# Designing a minibinder for a Noviherbaspirillum Hpt domain

A histidine stands out among the helices of this binding site. The target is an Hpt domain-containing protein from Noviherbaspirillum, and such domains typically use a histidine to relay a phosphoryl group. Around it, the site mixes acidic side chains with nonpolar patches.

Target sequence, possibly one domain of the protein: MTPPPVYRCCQPGLLFDAVDRDAVIFLDLAQVFHQETIARFDDIVRASAAGAFADMGYEAHSLKGTVGAVGATGLVQLLRDIETAGLEQRRPCTAEQLAQLQQQLQAARDDMAAFVATLQQPD

Starting minibinder, 93 residues: SEVRAKEKKLLRKFIKAMKKFVEKASSGDSDDDDDEAEKEFEEAAEELIKFLKENGFDKNEIAKLIAILKAYLAEGDSKRASKLLKVLEFFLL

The predicted pose of the binder on its target:
Amino acid sequence: MTPPPVYRCCQPGLLFDAVDRDAVIFLDLAQVFHQETIARFDDIVRASAAGAFADMGYEAHSLKGTVGAVGATGLVQLLRDIETAGLEQRRPCTAEQLAQLQQQLQAARDDMAAFVATLQQPD
Amino acid sequence: SEVRAKEKKLLRKFIKAMKKFVEKASSGDSDDDDDEAEKEFEEAAEELIKFLKENGFDKNEIAKLIAILKAYLAEGDSKRASKLLKVLEFFLL
């Protein structure tokens, strides 16, 4: 008997339930999640460094929706703070915010990969 | 900004056309209305994707999700397309 995975950052089952537990849809969305969490982080870093604070806030808003779909509540709060910093305060991300964002996004990607593995286990 | 306002307008247009096409594809056998809804959906999708590429957003999740939805509809899997539609507004807006 294999113990169930421990999810550290997100709840992949929330997305799975939202698509009526359709594994084909979930696998396709997990691939988008993986690609977008990498790309949007890079865009946030780039916009913050360039002083493009409206763009930084927009990218944070977009990524917030992506991680919210998988119940990553800590990531949602961090991205809300970055969105506010960009759109309302015209401030860059701090180095600590970017480090935490990178680390938590990786943890969420690991959680999603672990869930995908449970969908592909042989009987 | 003006670019972001136009992006939202095109995205809303695309979502509206997408819902119309998925609803018609789900309701029964194809007819001329289904063909026109598919054409409107594809035109709205192409317009949005072209705008995103011209403004440096080609790699975002919108284009990837559109490609997945089009693949389901091309296979005639309107049920799976409808399930995906339920989450697209969350991802896109």
């Amino acid at each position: 008997m294999t113990p169930p995975p421990v999810y550290r950052c997100c709840q992949p089952g929330l997305l799975f339930d939202a698509v009526d537990r359709d594994a084909v849809i979930f696998l396709d969305l997990a691939q988008v999640f993986h690609q977008e969490t990498i790309a949007r982080f890079d865009d946030i870093v780039r916009a913050s460094a360039a002083g493009a604070f409206a763009d930084m806030g927009y990218e944070a808003h977009s990524l917030k929706g992506t991680v919210g779909a998988v119940g990553a509540t800590g990531l949602v709060q961090l991205l809300r703070d970055i969105e506010t910093a960009g759109l309302e305060q015209r401030r860059p991300c701090t180095a600590e915010q970017l480090a935490q964002l990178q680390q938590q996004l990786q943890a969420a990607r690991d959680d999603m990969a672990a869930f995908v593995a449970t969908l592909q286990q042989p009987d | 900004s003006e670019v972001r306002a136009k992006e939202k307008k095109l995205l809303r247009k695309f979502i509206k056309a997408m819902k119309k096409f998925v609803e018609k594809a789900s309701s029964g056998d194809s007819d001329d209305d289904d063909d026109e809804a598919e054409k409107e959906f594809e035109e709205a999708a192409e317009e949005l994707i072209k705008f995103l590429k011209e403004n440096g957003f080609d790699k975002n999740e919108i284009a990837k999700l559109i490609a997945i939805l089009k693949a389901y509809l091309a296979e005639g899997d309107s049920k799976r397309a409808s399930k995906l539609l339920k989450v697209l507004e969350f991802f896109l807006l």

Every structure and every effect on binding here is computed, a judgement from a model of the interface with no measurement behind it. Substitutions are always in the binder. Each variant is made from and compared with the reference, meaning the best design so far.

## Helices 3 and 4

Problem 1. True or false: compared with the reference, lysine 83 to phenylalanine changes binding very little.

Solution. False; predicted binding deteriorates, and the reference stays. Lys83, on binder helix 4, lies against the target's Asp20 and Ile25 and forms a salt bridge with its Asp22. The variant cannot be placed with confidence. A neutral ring probably suits this acidic loop less well than a flexible, positive side chain.

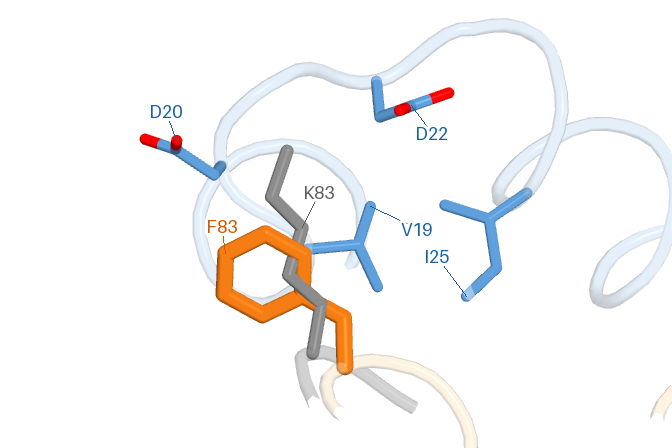
Lysine 83 to phenylalanine near target Asp20, Asp22 and Ile25, with the old side chain gray, the new one orange and target residues blue. In every panel, a dashed line is a polar contact in that particular model; the discussion ignores those that don't recur across predictions.

Problem 2. If we swap in leucine 65 to glutamine, does the binder hold the target any differently?

Solution. Yes, it is predicted to lose hold, so leucine stays. Leu65, on helix 3, rests against the target's Val32, and the glutamine variant has no reliable pose. A polar amide may be unwelcome in these nonpolar surroundings.

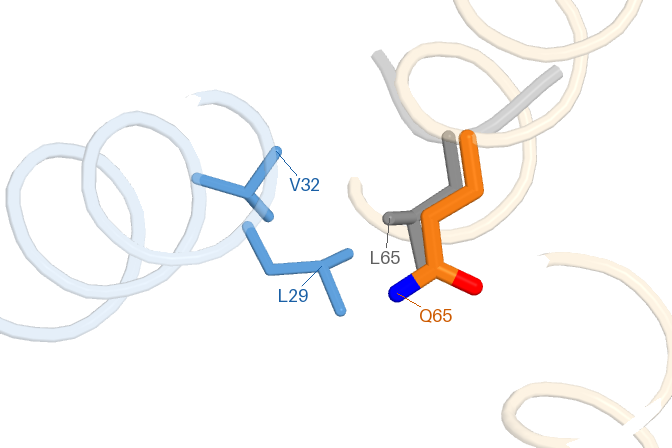
Leucine 65 to glutamine near target Leu29 and Val32.

Problem 3. Is binding impaired by leucine 84 to methionine?

Solution. Yes, it is predicted to be impaired, and the substitution is dropped. Leu84, on helix 4, meets the target's Leu29; with methionine, the binder's placement becomes uncertain. Both residues are hydrophobic, so leucine's branched shape may matter, though the contacts do not settle this.

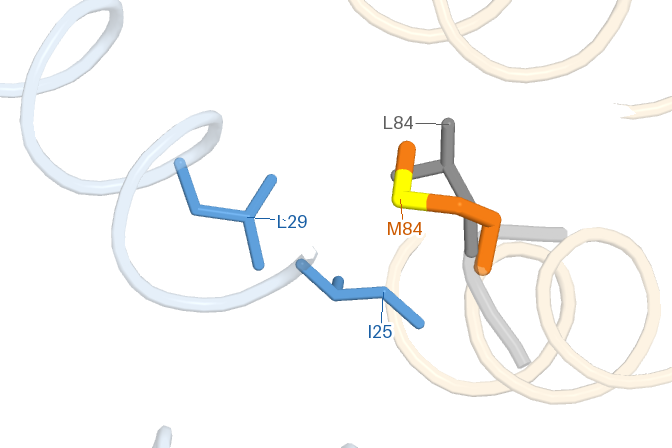
Leucine 84 to methionine near target Ile25 and Leu29.

Problem 4. Would arginine 80 to tyrosine hurt how the binder sticks?

Solution. Yes, it is predicted to hurt, and arginine stays. Arg80, on helix 4, pairs its charge with the target's Asp22 while lying against its Val24 and Ile25. No dependable pose emerges for tyrosine, which could offer nonpolar surface but cannot replace the salt bridge.

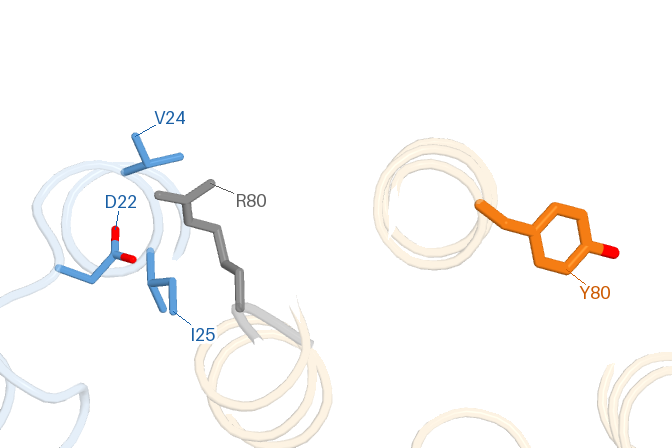
Arginine 80 to tyrosine, with the variant laid onto the earlier design's pose, near target Asp22, Val24 and Ile25.

Problem 5. True or false: arginine 80 to histidine changes binding very little.

Solution. False; computed binding deteriorates, leaving the reference unchanged. The pose is again uncertain. Histidine is shorter than arginine and mostly uncharged at neutral pH, so it is probably a poor partner for the target's Asp22.

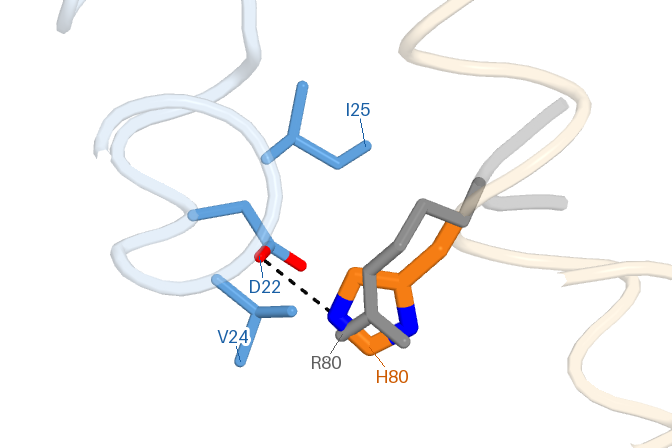
Arginine 80 to histidine near target Asp22, Val24 and Ile25.

## The middle of the site and its rim

Problem 6. If we swap in glutamate 61 to lysine together with phenylalanine 90 to valine, does the binder hold on any differently?

Solution. Yes, it is predicted to hold on far better, and this variant becomes the reference. Binder Glu61, on helix 3, puts a negative charge beside the target's Glu36. Lysine removes that mismatch, still touches Glu36, keeps a hydrogen bond to target Thr66 and adds one to the backbone of target Ser62. On helix 4, Phe90 covers the target's Gly68 and Ala69, whereas valine meets only Ala69.

Elsewhere, binder Arg4 gains a salt bridge with target Glu83, and binder Asp58 settles against target Arg40, though close to the like-charged Glu36. Binder Leu65 and Phe91 lose touch with target Val32 and Thr66, respectively. Relief of repulsion is a plausible reason for the gain, but neither substitution is tested alone.

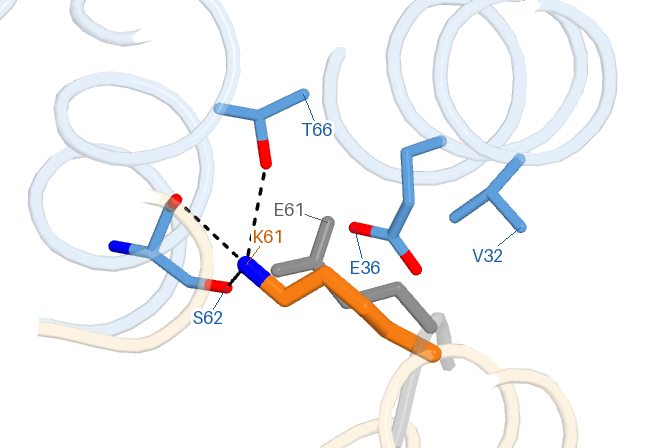
Glutamate 61 to lysine among target Val32, Glu36, Ser62 and Thr66.

Problem 7. Is binding impaired by aspartate 58 to tyrosine?

Solution. No, predicted binding is roughly preserved, and the reference is kept. Binder Asp58, in the loop before helix 3, forms a salt bridge with the target's Arg40 but sits near its Glu36. Tyrosine makes no lasting contact with the target. Losing an attraction and a repulsion together may even out.

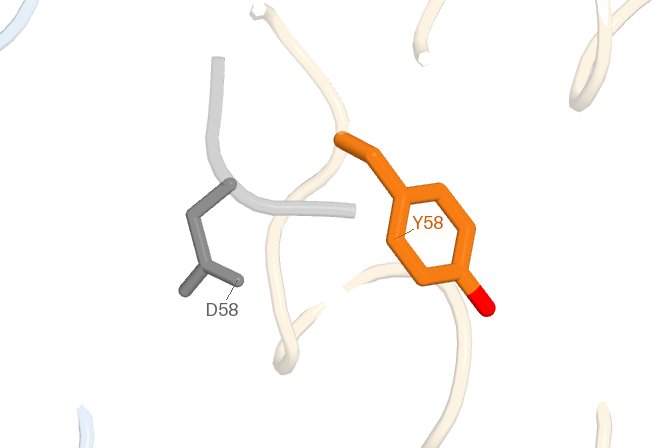
Aspartate 58 to tyrosine, with the old binder laid onto the new pose and no target residue close enough to draw.

Problem 8. Would phenylalanine 91 to methionine hurt how the binder sticks?

Solution. No, it is predicted to help, and Met91 joins the reference. Phe91, near the end of helix 4, presses on the target's Val32 and Ala69. Methionine only grazes those residues and the target's Leu29, Gly65 and Thr66. Such light contacts do not explain the gain, although a flexible chain may fit more easily than a rigid ring.

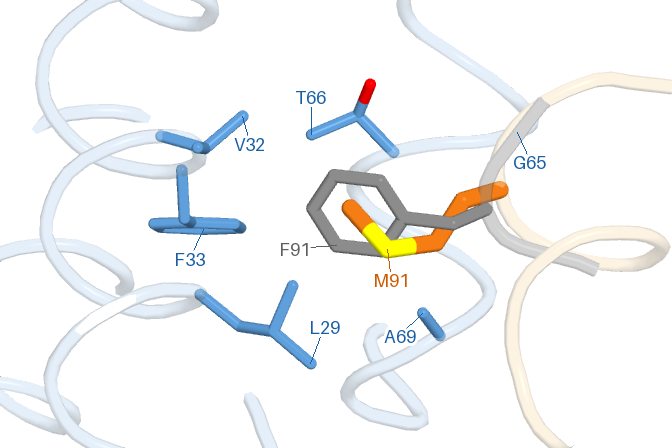
Phenylalanine 91 to methionine among target Leu29, Val32, Gly65, Thr66 and Ala69.

Problem 9. True or false: arginine 4 to methionine changes binding very little.

Solution. False; predicted binding improves, and Met4 is carried forward. Arg4, on helix 1, lies against the target's His61 and Leu87, with a hydrogen bond to His61 and a salt bridge to target Glu83. Methionine gives up those polar links but keeps the packing and extends it to the target's Tyr58. This patch seems to reward nonpolar coverage more than an exposed charge pair.

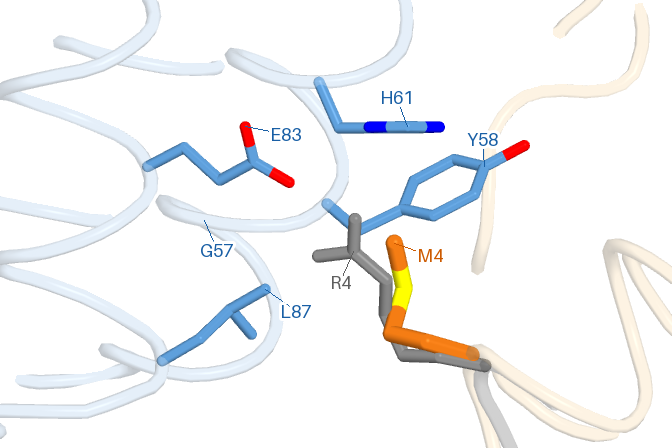
Arginine 4 to methionine near target Tyr58, His61, Glu83 and Leu87.

## The acidic loop and the helices beside it

Problem 10. If we swap in lysine 61 to tyrosine and arginine 80 to isoleucine, does the binder hold on any differently?

Solution. Yes, its predicted hold is far weaker, and neither substitution is kept. In the reference, binder Lys61 touches target Glu36 and hydrogen bonds to target Ser62 and Thr66, while binder Arg80 pairs with target Asp22. The variant has no trustworthy pose. Removing positive charge beside both acidic residues is a likely cause, but the shares cannot be separated.

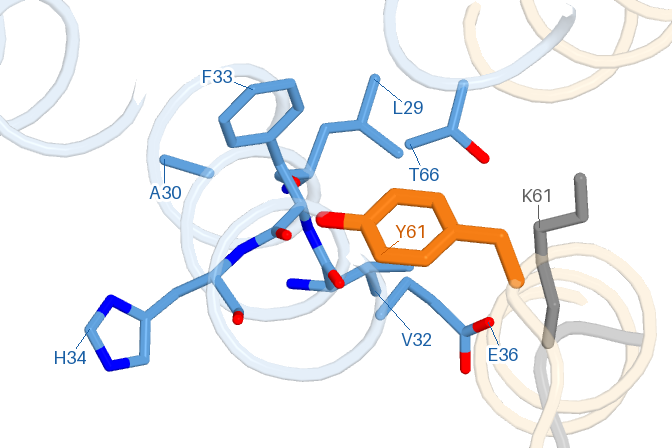
Lysine 61 to tyrosine, with the variant laid onto the earlier design's pose, near target Val32, Phe33, Glu36 and Thr66.

Problem 11. Is binding impaired by lysine 86 to arginine?

Solution. No, it is expected to stay about the same, and lysine remains. Lys86, on helix 4, forms a salt bridge with the target's Asp20, whereas arginine merely brushes the target's Ala18 and Asp20. Retaining a positive charge nearby may be enough, or this bridge may contribute little.

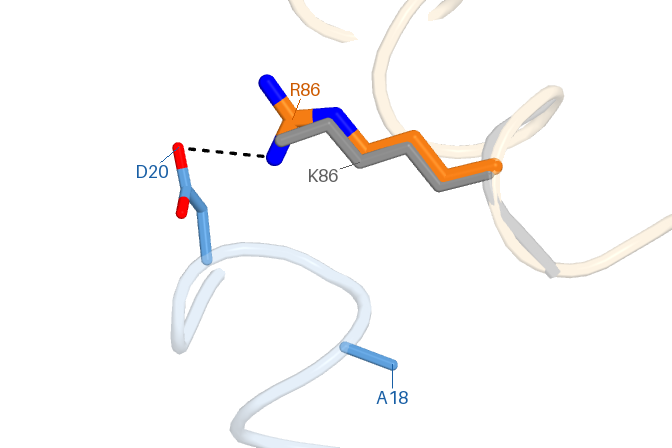
Lysine 86 to arginine near target Ala18 and Asp20.

Problem 12. Would tyrosine 72 to leucine, combined with arginine 80 to alanine, hurt how the binder sticks?

Solution. Yes, the pair is predicted to hurt badly and is discarded. Tyr72, on helix 3, rests on the target's Ile25 and hydrogen bonds to its Asp28; leucine keeps only the Ile25 contact. Alanine gives up Arg80's bridge to target Asp22 and scarcely reaches Ile25.

The salt bridges from binder Lys83 to target Asp22 and binder Lys64 to target Glu36 also disappear, while binder Asp77 comes near the like-charged Asp22. The charge network appears to unravel, though neither substitution can take the blame alone.

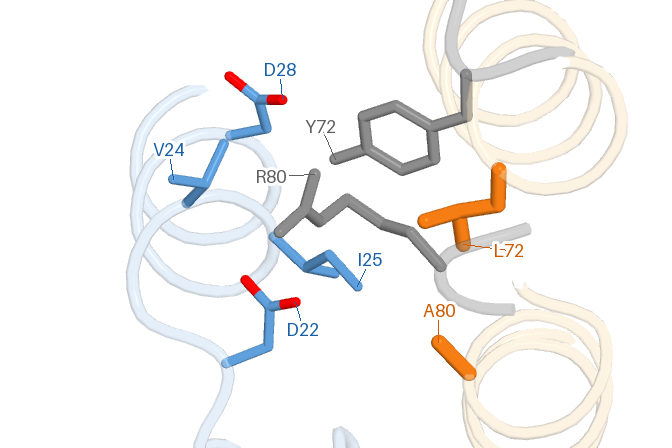
Arginine 80 to alanine and tyrosine 72 to leucine near target Asp22, Val24, Ile25 and Asp28.

## The histidine patch and the charged contacts

Problem 13. True or false: methionine 4 to aspartate plus lysine 61 to glutamine changes binding very little.

Solution. False; predicted binding deteriorates sharply, and the reference stands. Binder Met4 covers the target's Tyr58, His61 and Leu87, but aspartate only skims His61. Binder Gln61 keeps lysine's contacts with target Glu36 and Thr66, yet lacks its charge and its hydrogen bonds to target Ser62.

Binder Leu65 regains target Val32, but binder Glu7 leaves target Tyr58 and binder Lys86 loses its bridge to target Asp20. Poorer packing and a more negative binder could both contribute.

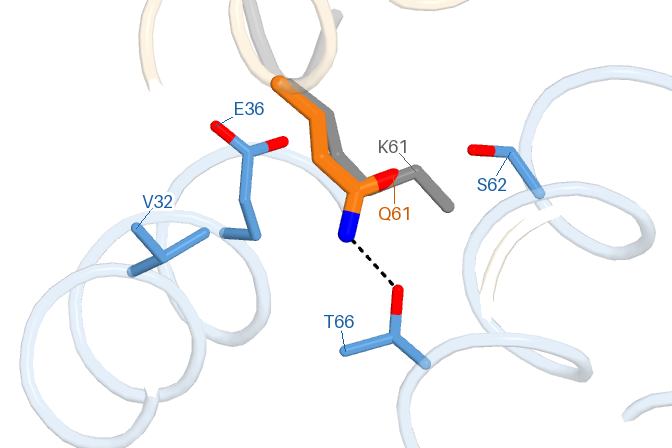
Lysine 61 to glutamine among target Val32, Glu36, Ser62 and Thr66.

Problem 14. If we swap in methionine 4 to glutamine and lysine 83 to phenylalanine, does the binder hold on any differently?

Solution. Yes, it is predicted to lose much of its hold, so both are set aside. The model finds no convincing placement. Glutamine is a polar replacement for Met4 at the target's Tyr58, His61 and Leu87, and phenylalanine cannot reproduce Lys83's bridge to target Asp22. Phe83 also fares poorly alone in the starting design, so glutamine's own effect remains unknown.

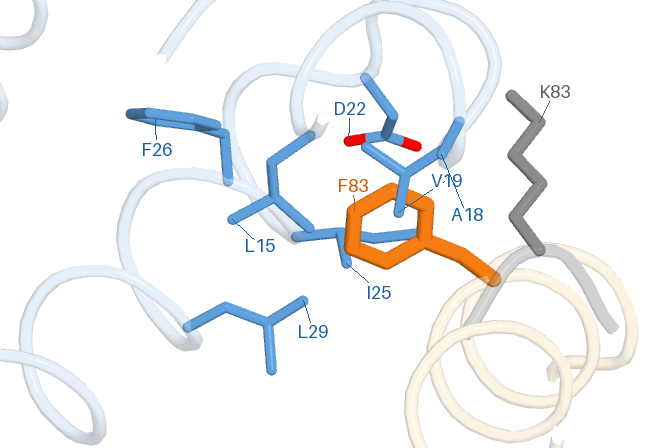
Lysine 83 to phenylalanine, with the variant laid onto the earlier design's pose, near target Val19, Asp22, Ile25 and Phe26.

Problem 15. Is binding impaired by arginine 80 to tryptophan?

Solution. Yes, it is predicted to be severely impaired, and arginine stays. The binder adopts a different pose, in which tryptophan has no consistent contact with the target. Arginine's contacts with target Asp22, Val24 and Ile25 are gone. Every replacement tried here lacks a firm positive charge, which suggests that the Asp22 bridge helps position the binder.

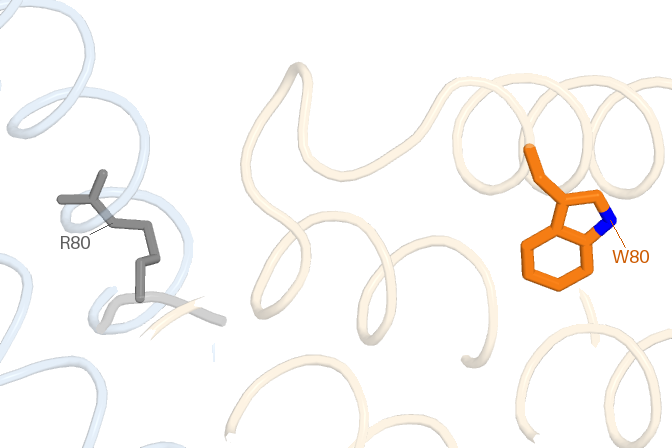
Arginine 80 to tryptophan, with the old binder laid onto the new pose and no target residue close enough to draw.

## The loop before helix 3 and its surroundings

Problem 16. Would glutamate 7 to isoleucine, together with aspartate 58 to glycine, hurt how the binder sticks?

Solution. Yes, a large loss is predicted, and neither is retained. Glu7, on helix 1, leans on the target's Tyr58. Binder Asp58 bridges to target Arg40 and makes a backbone hydrogen bond with target Glu59, despite the nearby negative charges of target Glu36 and Asp43.

Neither replacement stays in contact with the target. Since tyrosine at binder position 58 also gives up contact, at little predicted cost, that loss is probably not the whole explanation. Glycine may loosen the loop, or the change at position 7 may matter.

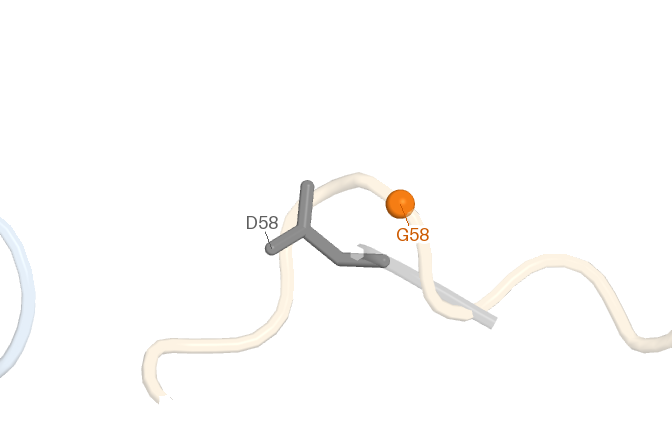
Aspartate 58 to glycine, with the old binder laid onto the new pose and no target residue close enough to draw.

Problem 17. True or false: aspartate 58 to serine plus asparagine 60 to serine changes binding very little.

Solution. False; predicted binding improves, and both serines are kept. Binder Ser58 trades the salt bridge for hydrogen bonds to the target's Arg40 and Glu59, retains the backbone link to Glu59, and brings no negative charge near target Glu36 and Asp43.

On helix 3, binder Asn60 hardly reaches target Glu36, whereas Ser60 hydrogen bonds to both Glu36 and Arg40. Binder Lys64 also gains contact with target Gln35. Small hydroxyl groups, able to donate or accept hydrogen bonds, plausibly suit this patch of mixed charges, though the credit belongs to the pair.

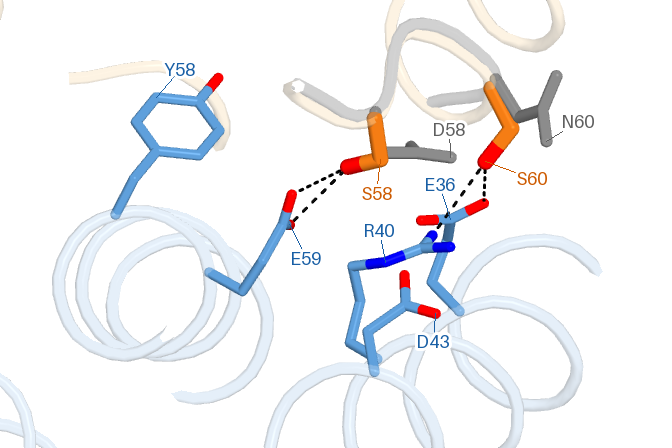
Aspartate 58 to serine and asparagine 60 to serine near target Glu36, Arg40, Asp43 and Glu59.

## What the target wants

This last variant is the best overall, with a confidently modelled interface and far better predicted binding than the start. It carries Met4, Ser58, Ser60, Lys61, Val90 and Met91.

Final sequence: SEVMAKEKKLLRKFIKAMKKFVEKASSGDSDDDDDEAEKEFEEAAEELIKFLKENGFSKSKIAKLIAILKAYLAEGDSKRASKLLKVLEVMLL

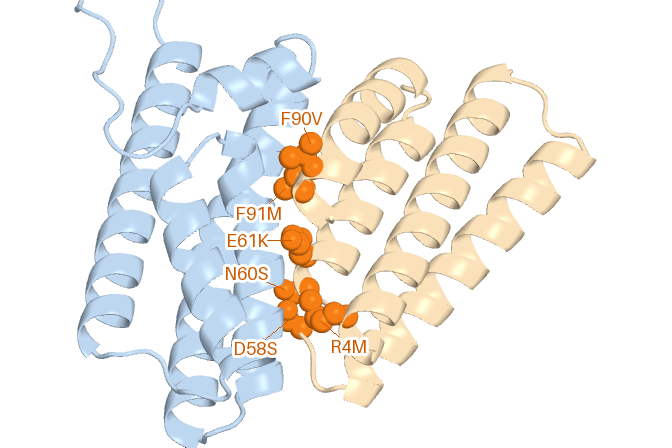
The whole final complex, with the target pale blue, the binder pale orange and side chains that differ from the start as orange spheres.

The predictions favor long, positive side chains facing the target's acidic residues. Binder Arg80 and Lys83 at target Asp22 have the clearest support. Binder Lys61 and Lys64 flank target Glu36, while position 86, near target Asp20, accepts lysine or arginine. Around the target's Glu36, Arg40 and Glu59, the favored binder residues are small and polar, with serines at 58 and 60 tested as a pair.

The nonpolar patches appear selective about shape. The models favor methionine at binder position 4 against target Tyr58, His61 and Leu87, and leucine at 84 and methionine at 91 against target Leu29. They also favor keeping binder Leu65. Binder Val90 on target Ala69, Tyr72 at target Asp28 and Glu7 at target Tyr58 belong to the best design, but are never varied alone.

The predictions argue against aromatic replacements at binder positions 80 and 83, glutamine at 65 and methionine at 84. Less directly, they discourage negative charge beside the target's Glu36 and short, charged side chains at binder position 4.